Engineer: How does a binder satisfy a site where greasy aromatic patches lie among acidic and basic side chains? The target is a 4'-phosphopantetheinyl transferase family protein from an unclassified Coxiella, and the binder is a nanobody, numbered sequentially along its chain.

Target sequence: MSNTWKVIEEKPSLIEGDVHVWRVFLDRPTQGIEKKWKILSPGEQARADRFIQSEHRRRFVTSHAALHTILASYLPELKGRVRCRYNHHGKPYLKDSPLLQFNLSDSSAFALCAVTRNREVGIDIEFMKSGVHVEQIAERFFSPEESQTLKALPAEARLEGFYRIWTLKEAYLKAISQGLSFPLQKFTTDAKAEKDALLWVQGEPEAPAQWSLSPLPSAKGYMAALAVQAPIKSIHYFDWAPG

Starting nanobody: QVQLVESGGGLVQAGDSLRLSCAASGRTSIRAGIGWFRQALGKEREFVAVIQPVFGPTYYTDSVKGRFTISRDNAKNTVYLQMNSLKPEDTAVYYCARENVDYPTRYFRYDEFKYWGQGTQVTVSS

Analyst: Every structure here is predicted, and every binding outcome is computed from those structures, not measured. Each design makes swaps in the baseline, the best binder so far.

Engineer: Is binding better after Y110W, or not?

Analyst: Not better; it is predicted to be about unchanged, so the baseline stays. Either ring at this CDR3 position rests against target Ile52. Tryptophan adds a backbone hydrogen bond with target Arg50, but contacts with target Tyr163 and Ile125 disappear elsewhere.

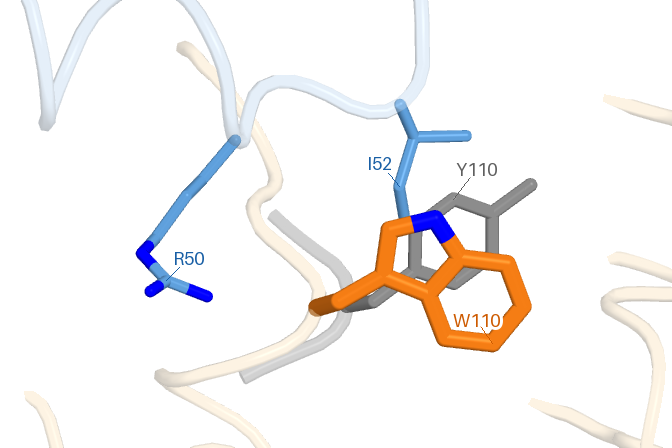
Y110W beside target Arg50 and Ile52, with the old side chain gray, the new one orange and target residues blue. The close-ups each come from a single predicted structure, whose polar contacts are dashed; the text goes by what most predictions agree on, which may be fewer bonds.

Engineer: Would ordering Y107R give me a better binder?

Analyst: No, a far worse one by prediction. In CDR3, Tyr107 nestles among target Phe51, His56, Arg59 and Phe60 and hydrogen-bonds to target Asp106. The variant cannot be placed reliably, but a flexible cation plausibly suits this aromatic, partly basic pocket poorly. Tyrosine stays.

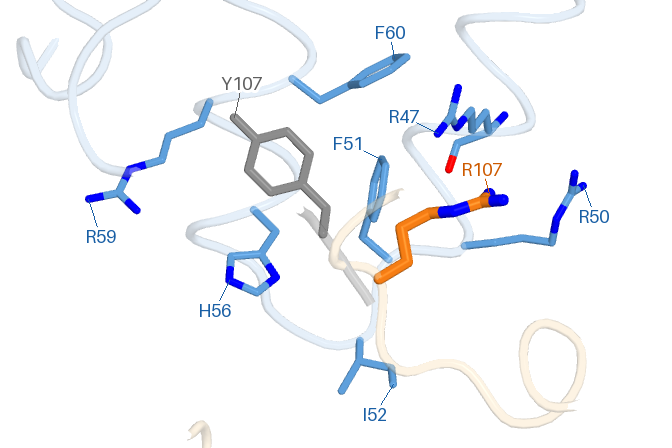
Y107R laid onto the earlier pose, with target Arg47, Arg50, Phe51, His56, Arg59 and Phe60.

Engineer: Does the design with F55W, Y59F and R109K outperform the baseline?

Analyst: No, it is predicted to underperform and is dropped. In the baseline's CDR2, Phe55 meets target Phe162, Tyr163 and Trp166, and Tyr59 meets target His56. CDR3's Arg109 lies against target Arg47, Arg50 and Phe51. The variant has no trustworthy pose, and no single swap can be blamed.

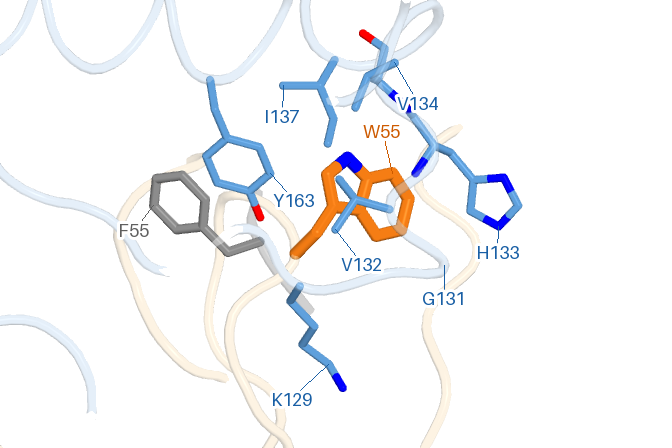
F55W laid onto the earlier pose, near target Lys129, Val132, Ile137 and Tyr163.

Engineer: Are I30P, P104Y and R106K together likely to hurt the interaction?

Analyst: No, they are expected to help, and this becomes the baseline. In CDR1, Pro30 keeps isoleucine's contacts with target Phe141, Trp166 and Leu184. In CDR3, Tyr104 reaches target Gly90, Lys91 and Lys174, where proline touched target Leu180. Binder Lys106 retains arginine's salt bridge to target Glu126, adding another to Asp124 and a hydrogen bond to Ser105. Its compact charged tip may fit that acidic cluster better, despite target Lys174 nearby, though the credit belongs to the group.

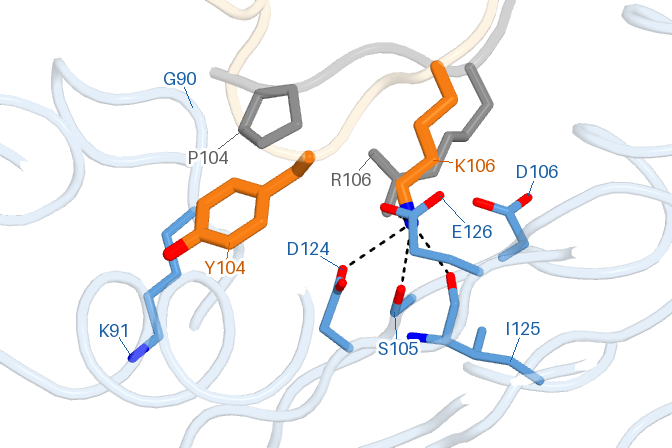
R106K and P104Y with target Gly90, Lys91, Ser105, Asp124 and Glu126.

Engineer: Does Y107N show enhanced affinity over that baseline?

Analyst: No, predicted affinity is diminished, so tyrosine stays. Asparagine only grazes target Phe51 and gives up target His56, Arg59 and Asp106. Neighbouring binder Phe108 also loses its backbone hydrogen bond with target Ile52. The ring probably both fills the pocket and steadies the loop.

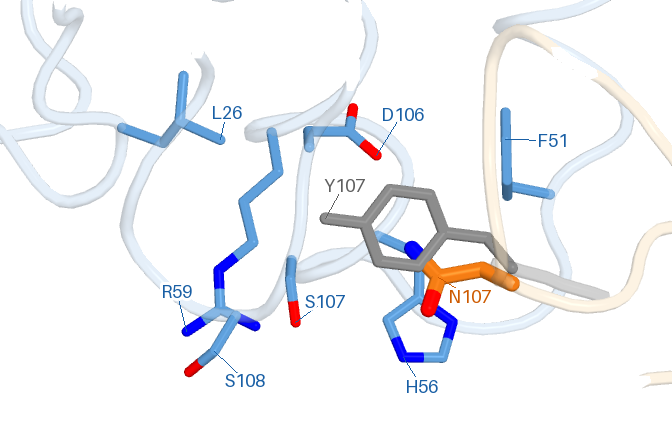
Y107N with target Phe51, His56, Arg59 and Asp106.

Engineer: How should Y104I with Y107W and R109Y rank against the baseline?

Analyst: Far below it in predicted binding, so none is kept. Binder Ile104 meets target Tyr86 and Pro92 instead of tyrosine's partners. Binder Trp107 loses target Arg59, and binder Tyr109 loses target Arg50, although each gains a hydrogen bond. The backbone bonds from binder Phe108 and Tyr110 to target Ile52 and Arg50 vanish, suggesting that the combination unseats CDR3.

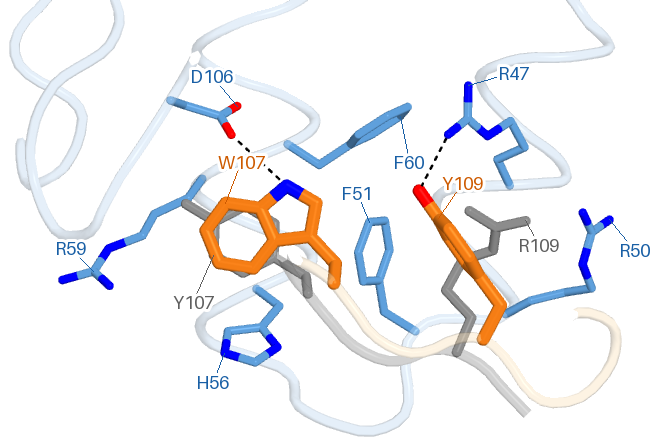
Y107W and R109Y with target Arg47, Arg50, Phe51, His56, Arg59 and Asp106.

Engineer: Is binding better after R31K, V101I and Y103R?

Analyst: Not better; it is computed to be much the same, and the baseline holds. In CDR1, Lys31 preserves the salt bridge to target Glu170, so either cation may serve. CDR3 position 101 has no stable contact either way. Binder Arg103 merely brushes target His89 and Leu180, where tyrosine lay against His89 and Gly90.

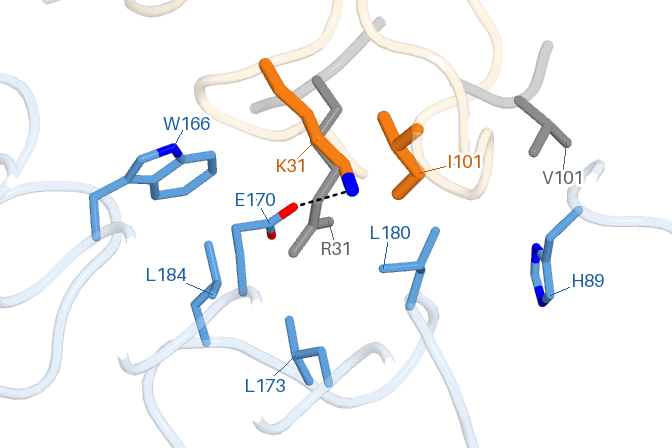
R31K and V101I with target His89, Trp166, Glu170 and Leu180.

Engineer: Would Y103E alone give me a better binder?

Analyst: No, an equivalent one as modelled, so it isn't adopted. Glutamate trades the ring's contacts with target His89 and Gly90 for a salt bridge to target Arg47. This position appears to tolerate either charge.

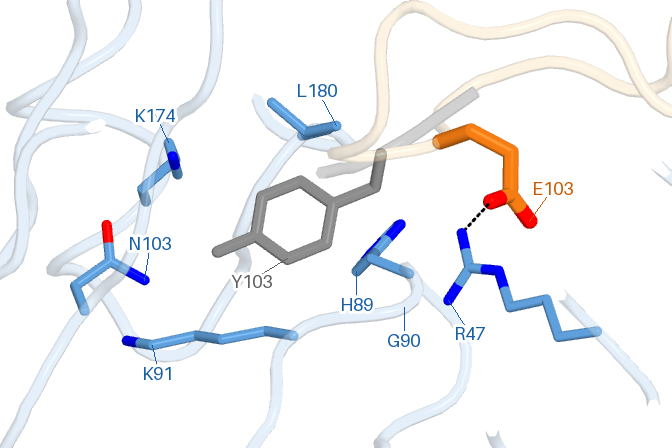
Y103E with target Arg47, His89 and Gly90.

Engineer: Does the design with V54I, T105E and R109P outperform the baseline?

Analyst: No, it underperforms in the predictions and is set aside. CDR2's Ile54 touches target Ile137 as valine did. Binder Thr105 skimmed target Phe51, whereas glutamate hydrogen-bonds to target His64 but sits near the like charge of target Asp106. Binder Pro109 keeps only target Phe51, and the adjacent backbone bond to target Ile52 goes. Repulsion or a constrained loop could be responsible.

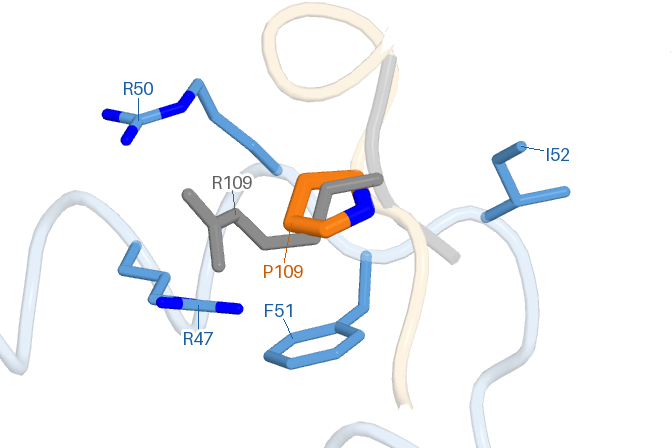
R109P with target Arg47, Arg50, Phe51 and Ile52.

Engineer: Is D111E likely to hurt the interaction?

Analyst: Yes, it is predicted to hurt, so aspartate stays. Both acids form a salt bridge from CDR3 to target Arg50, but with glutamate, binder Tyr110 loses its backbone bond to that arginine. The longer side chain may keep the charge pair at the cost of shifting the loop.

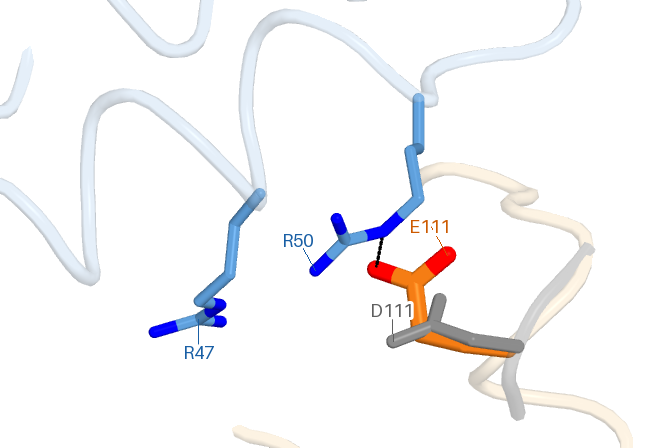
D111E with target Arg47 and Arg50.

Engineer: Does P30M with F108M enhance affinity?

Analyst: No, computed affinity falls, and neither is kept. Binder Met30 adds target Ile137 and Phe142 to proline's hydrophobic partners, while binder Met108 retains phenylalanine's packing and backbone bond with target Ile52. These contacts don't explain the loss.

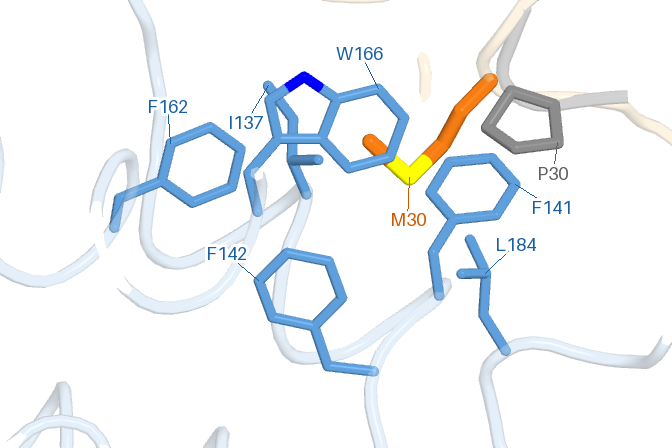
P30M with target Ile137, Phe141, Phe142, Trp166 and Leu184.

Engineer: Where does F108I rank against the baseline?

Analyst: Above it in predicted binding, making it the new baseline. Isoleucine keeps the packing and backbone bond with target Ile52 and also reaches target His56. Binder Tyr107 regains target Phe60 and its hydrogen bond to target Asp106, though binder Tyr104 loses contacts. A smaller, branched side chain may let the neighbouring ring settle better.

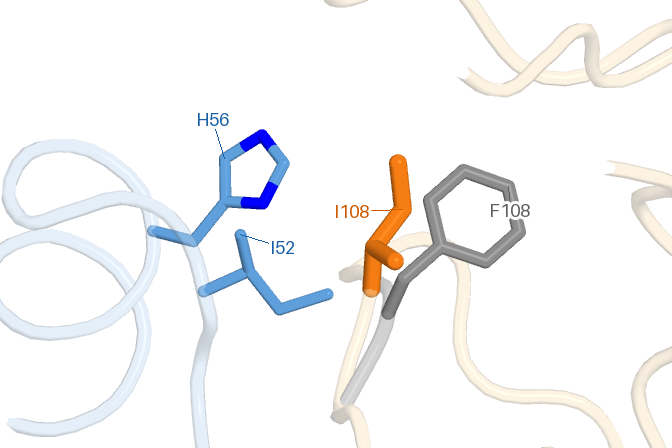
F108I with target Ile52 and His56.

Engineer: Is binding better after P57T, or not?

Analyst: Not better; it is expected to stay about level, so proline remains. In CDR2, Pro57 leans on target Lys129, which threonine scarcely reaches. That contact seems to matter little.

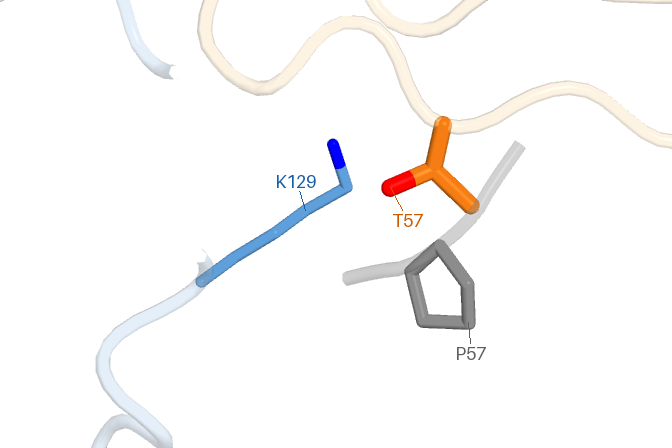
P57T with target Lys129.

Engineer: Would ordering S29I, G56H and Y104N together get me a better binder?

Analyst: No, a worse one by prediction, and the baseline stands. CDR1's Ile29 loses serine's faint touch on target Phe141, and CDR2's His56, like glycine, only grazes target Lys129. Binder Asn104 brushes target Pro92 and Leu104, while this baseline's tyrosine has no steady partner. Losses elsewhere, including binder Tyr107's contact with target Phe60, may contribute, but the cause is unclear.

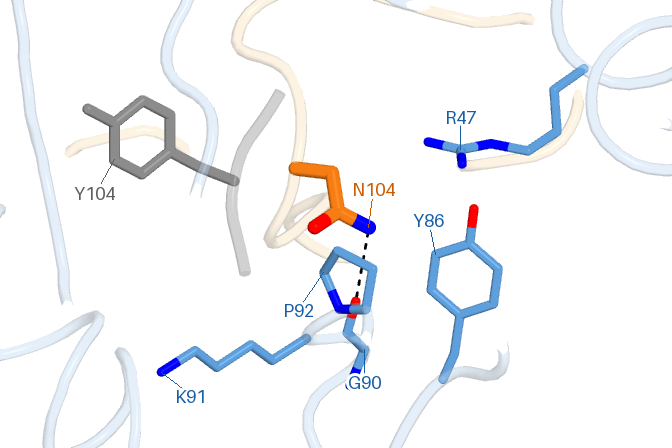
Y104N with the old binder laid onto the new pose, near target Tyr86, Gly90, Lys91 and Pro92.

Engineer: Does the design with T28I, S29F and P57T outperform the baseline?

Analyst: No, they are predicted to perform alike, so nothing carries forward. In CDR1, Thr28's hydrogen bond to target Arg140 and contact with Phe141 go, and neither new hydrophobic side chain finds a lasting partner. Binder Thr57 now hydrogen-bonds to target Lys129, perhaps compensating.

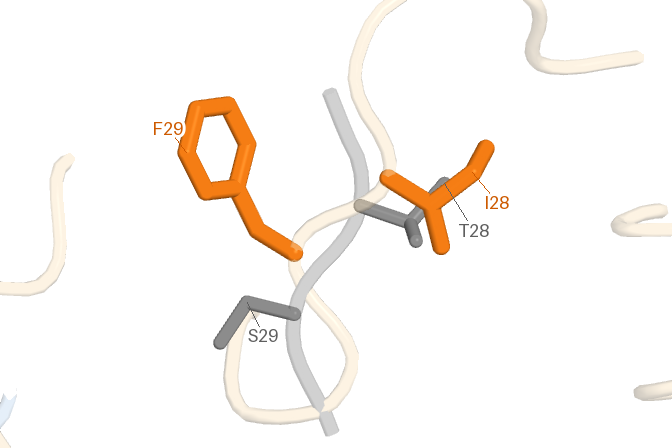
T28I and S29F with the old binder laid onto the new pose and no target residue close enough to draw.

Engineer: Are P53G and V101L likely to hurt?

Analyst: No, they are predicted to help, and both join the baseline. CDR2's Pro53 lightly touched target Val132 and Ile137; glycine has no stable contact, nor does either residue at binder position 101. Elsewhere, binder Val54 gains target Phe141 and binder Tyr104 gains target His89 and Lys91, while some other contacts go. The benefit may come indirectly through loop shape, and neither swap is isolated.

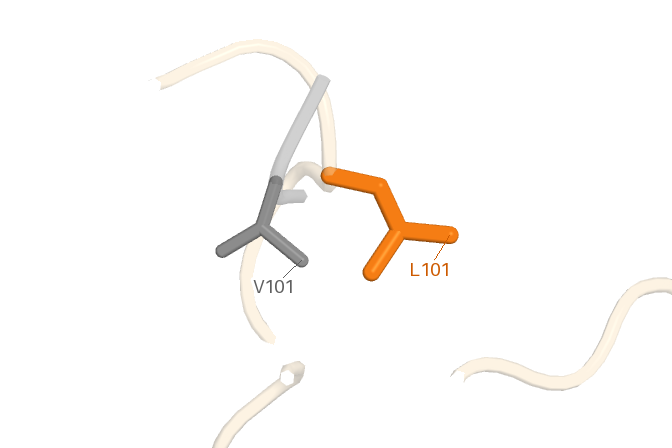
V101L, with no target residue near enough to show.

Engineer: Does F55W with R109D show enhanced affinity?

Analyst: No, modelled affinity is comparable, and the baseline stays. Binder Trp55 meets the same target residues as phenylalanine: Val132, Ile137, Phe162 and Trp166. Binder Asp109 replaces a like-charge encounter with salt bridges to target Arg47 and Arg50. That looks favorable, and the contacts don't explain why no gain follows.

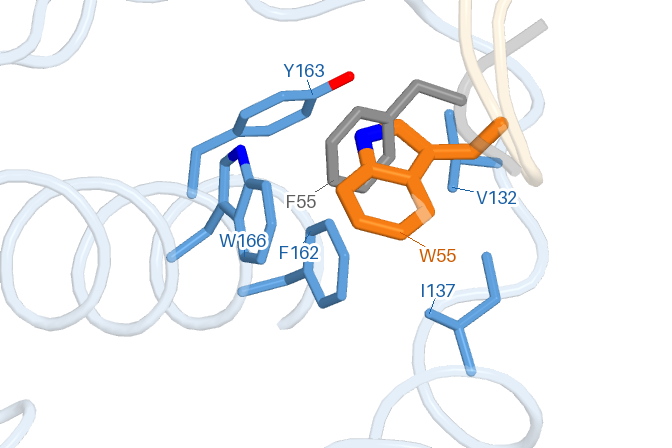
F55W with target Val132, Ile137, Phe162, Tyr163 and Trp166.

Engineer: Which design is best overall?

Analyst: The one carrying I30P, P53G, V101L, P104Y, R106K and F108I. Its predicted binding is far better than the starting nanobody's, with moderate confidence in the interface.

Final sequence: QVQLVESGGGLVQAGDSLRLSCAASGRTSPRAGIGWFRQALGKEREFVAVIQGVFGPTYYTDSVKGRFTISRDNAKNTVYLQMNSLKPEDTAVYYCARENLDYYTKYIRYDEFKYWGQGTQVTVSS

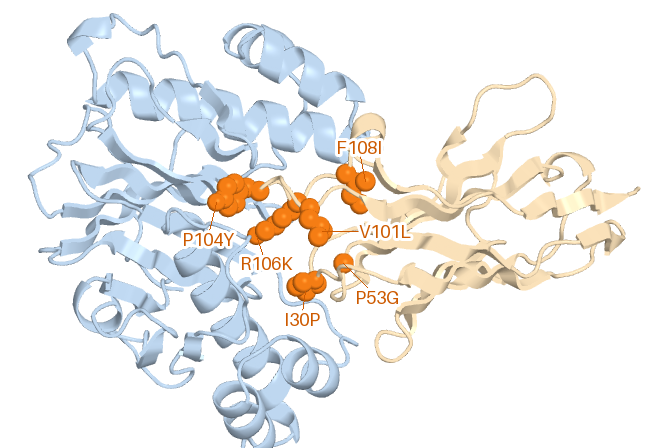
The whole final complex, with the target pale blue, the binder pale orange and side chains that differ from the start as orange spheres.

Engineer: What does this target want from a binder?

Analyst: The predictions favor a CDR3 anchored by Tyr107 among target Phe51, His56, Arg59, Phe60 and Asp106. Beside it, they favor branched Ile108 and short, acidic Asp111, with backbone hydrogen bonds to target Ile52 and Arg50 intact. Single swaps support those three side chains.

Less directly, they favor lysine at binder 106 facing target Asp124 and Glu126, tyrosine at binder 104, and a cation at binder 31 for target Glu170. Binder Pro30, Val54 and an aromatic residue at 55 cover the hydrophobic patch around target Phe141 and Trp166, while binder Gly53 and Leu101 may together help the loops settle.

They disfavor arginine or asparagine at binder 107, a longer acid at 111, and combinations that break CDR3's backbone pairing with the target. Binder positions 57 and 103 look tolerant, and extra packing or a new salt bridge does not by itself mean better predicted binding.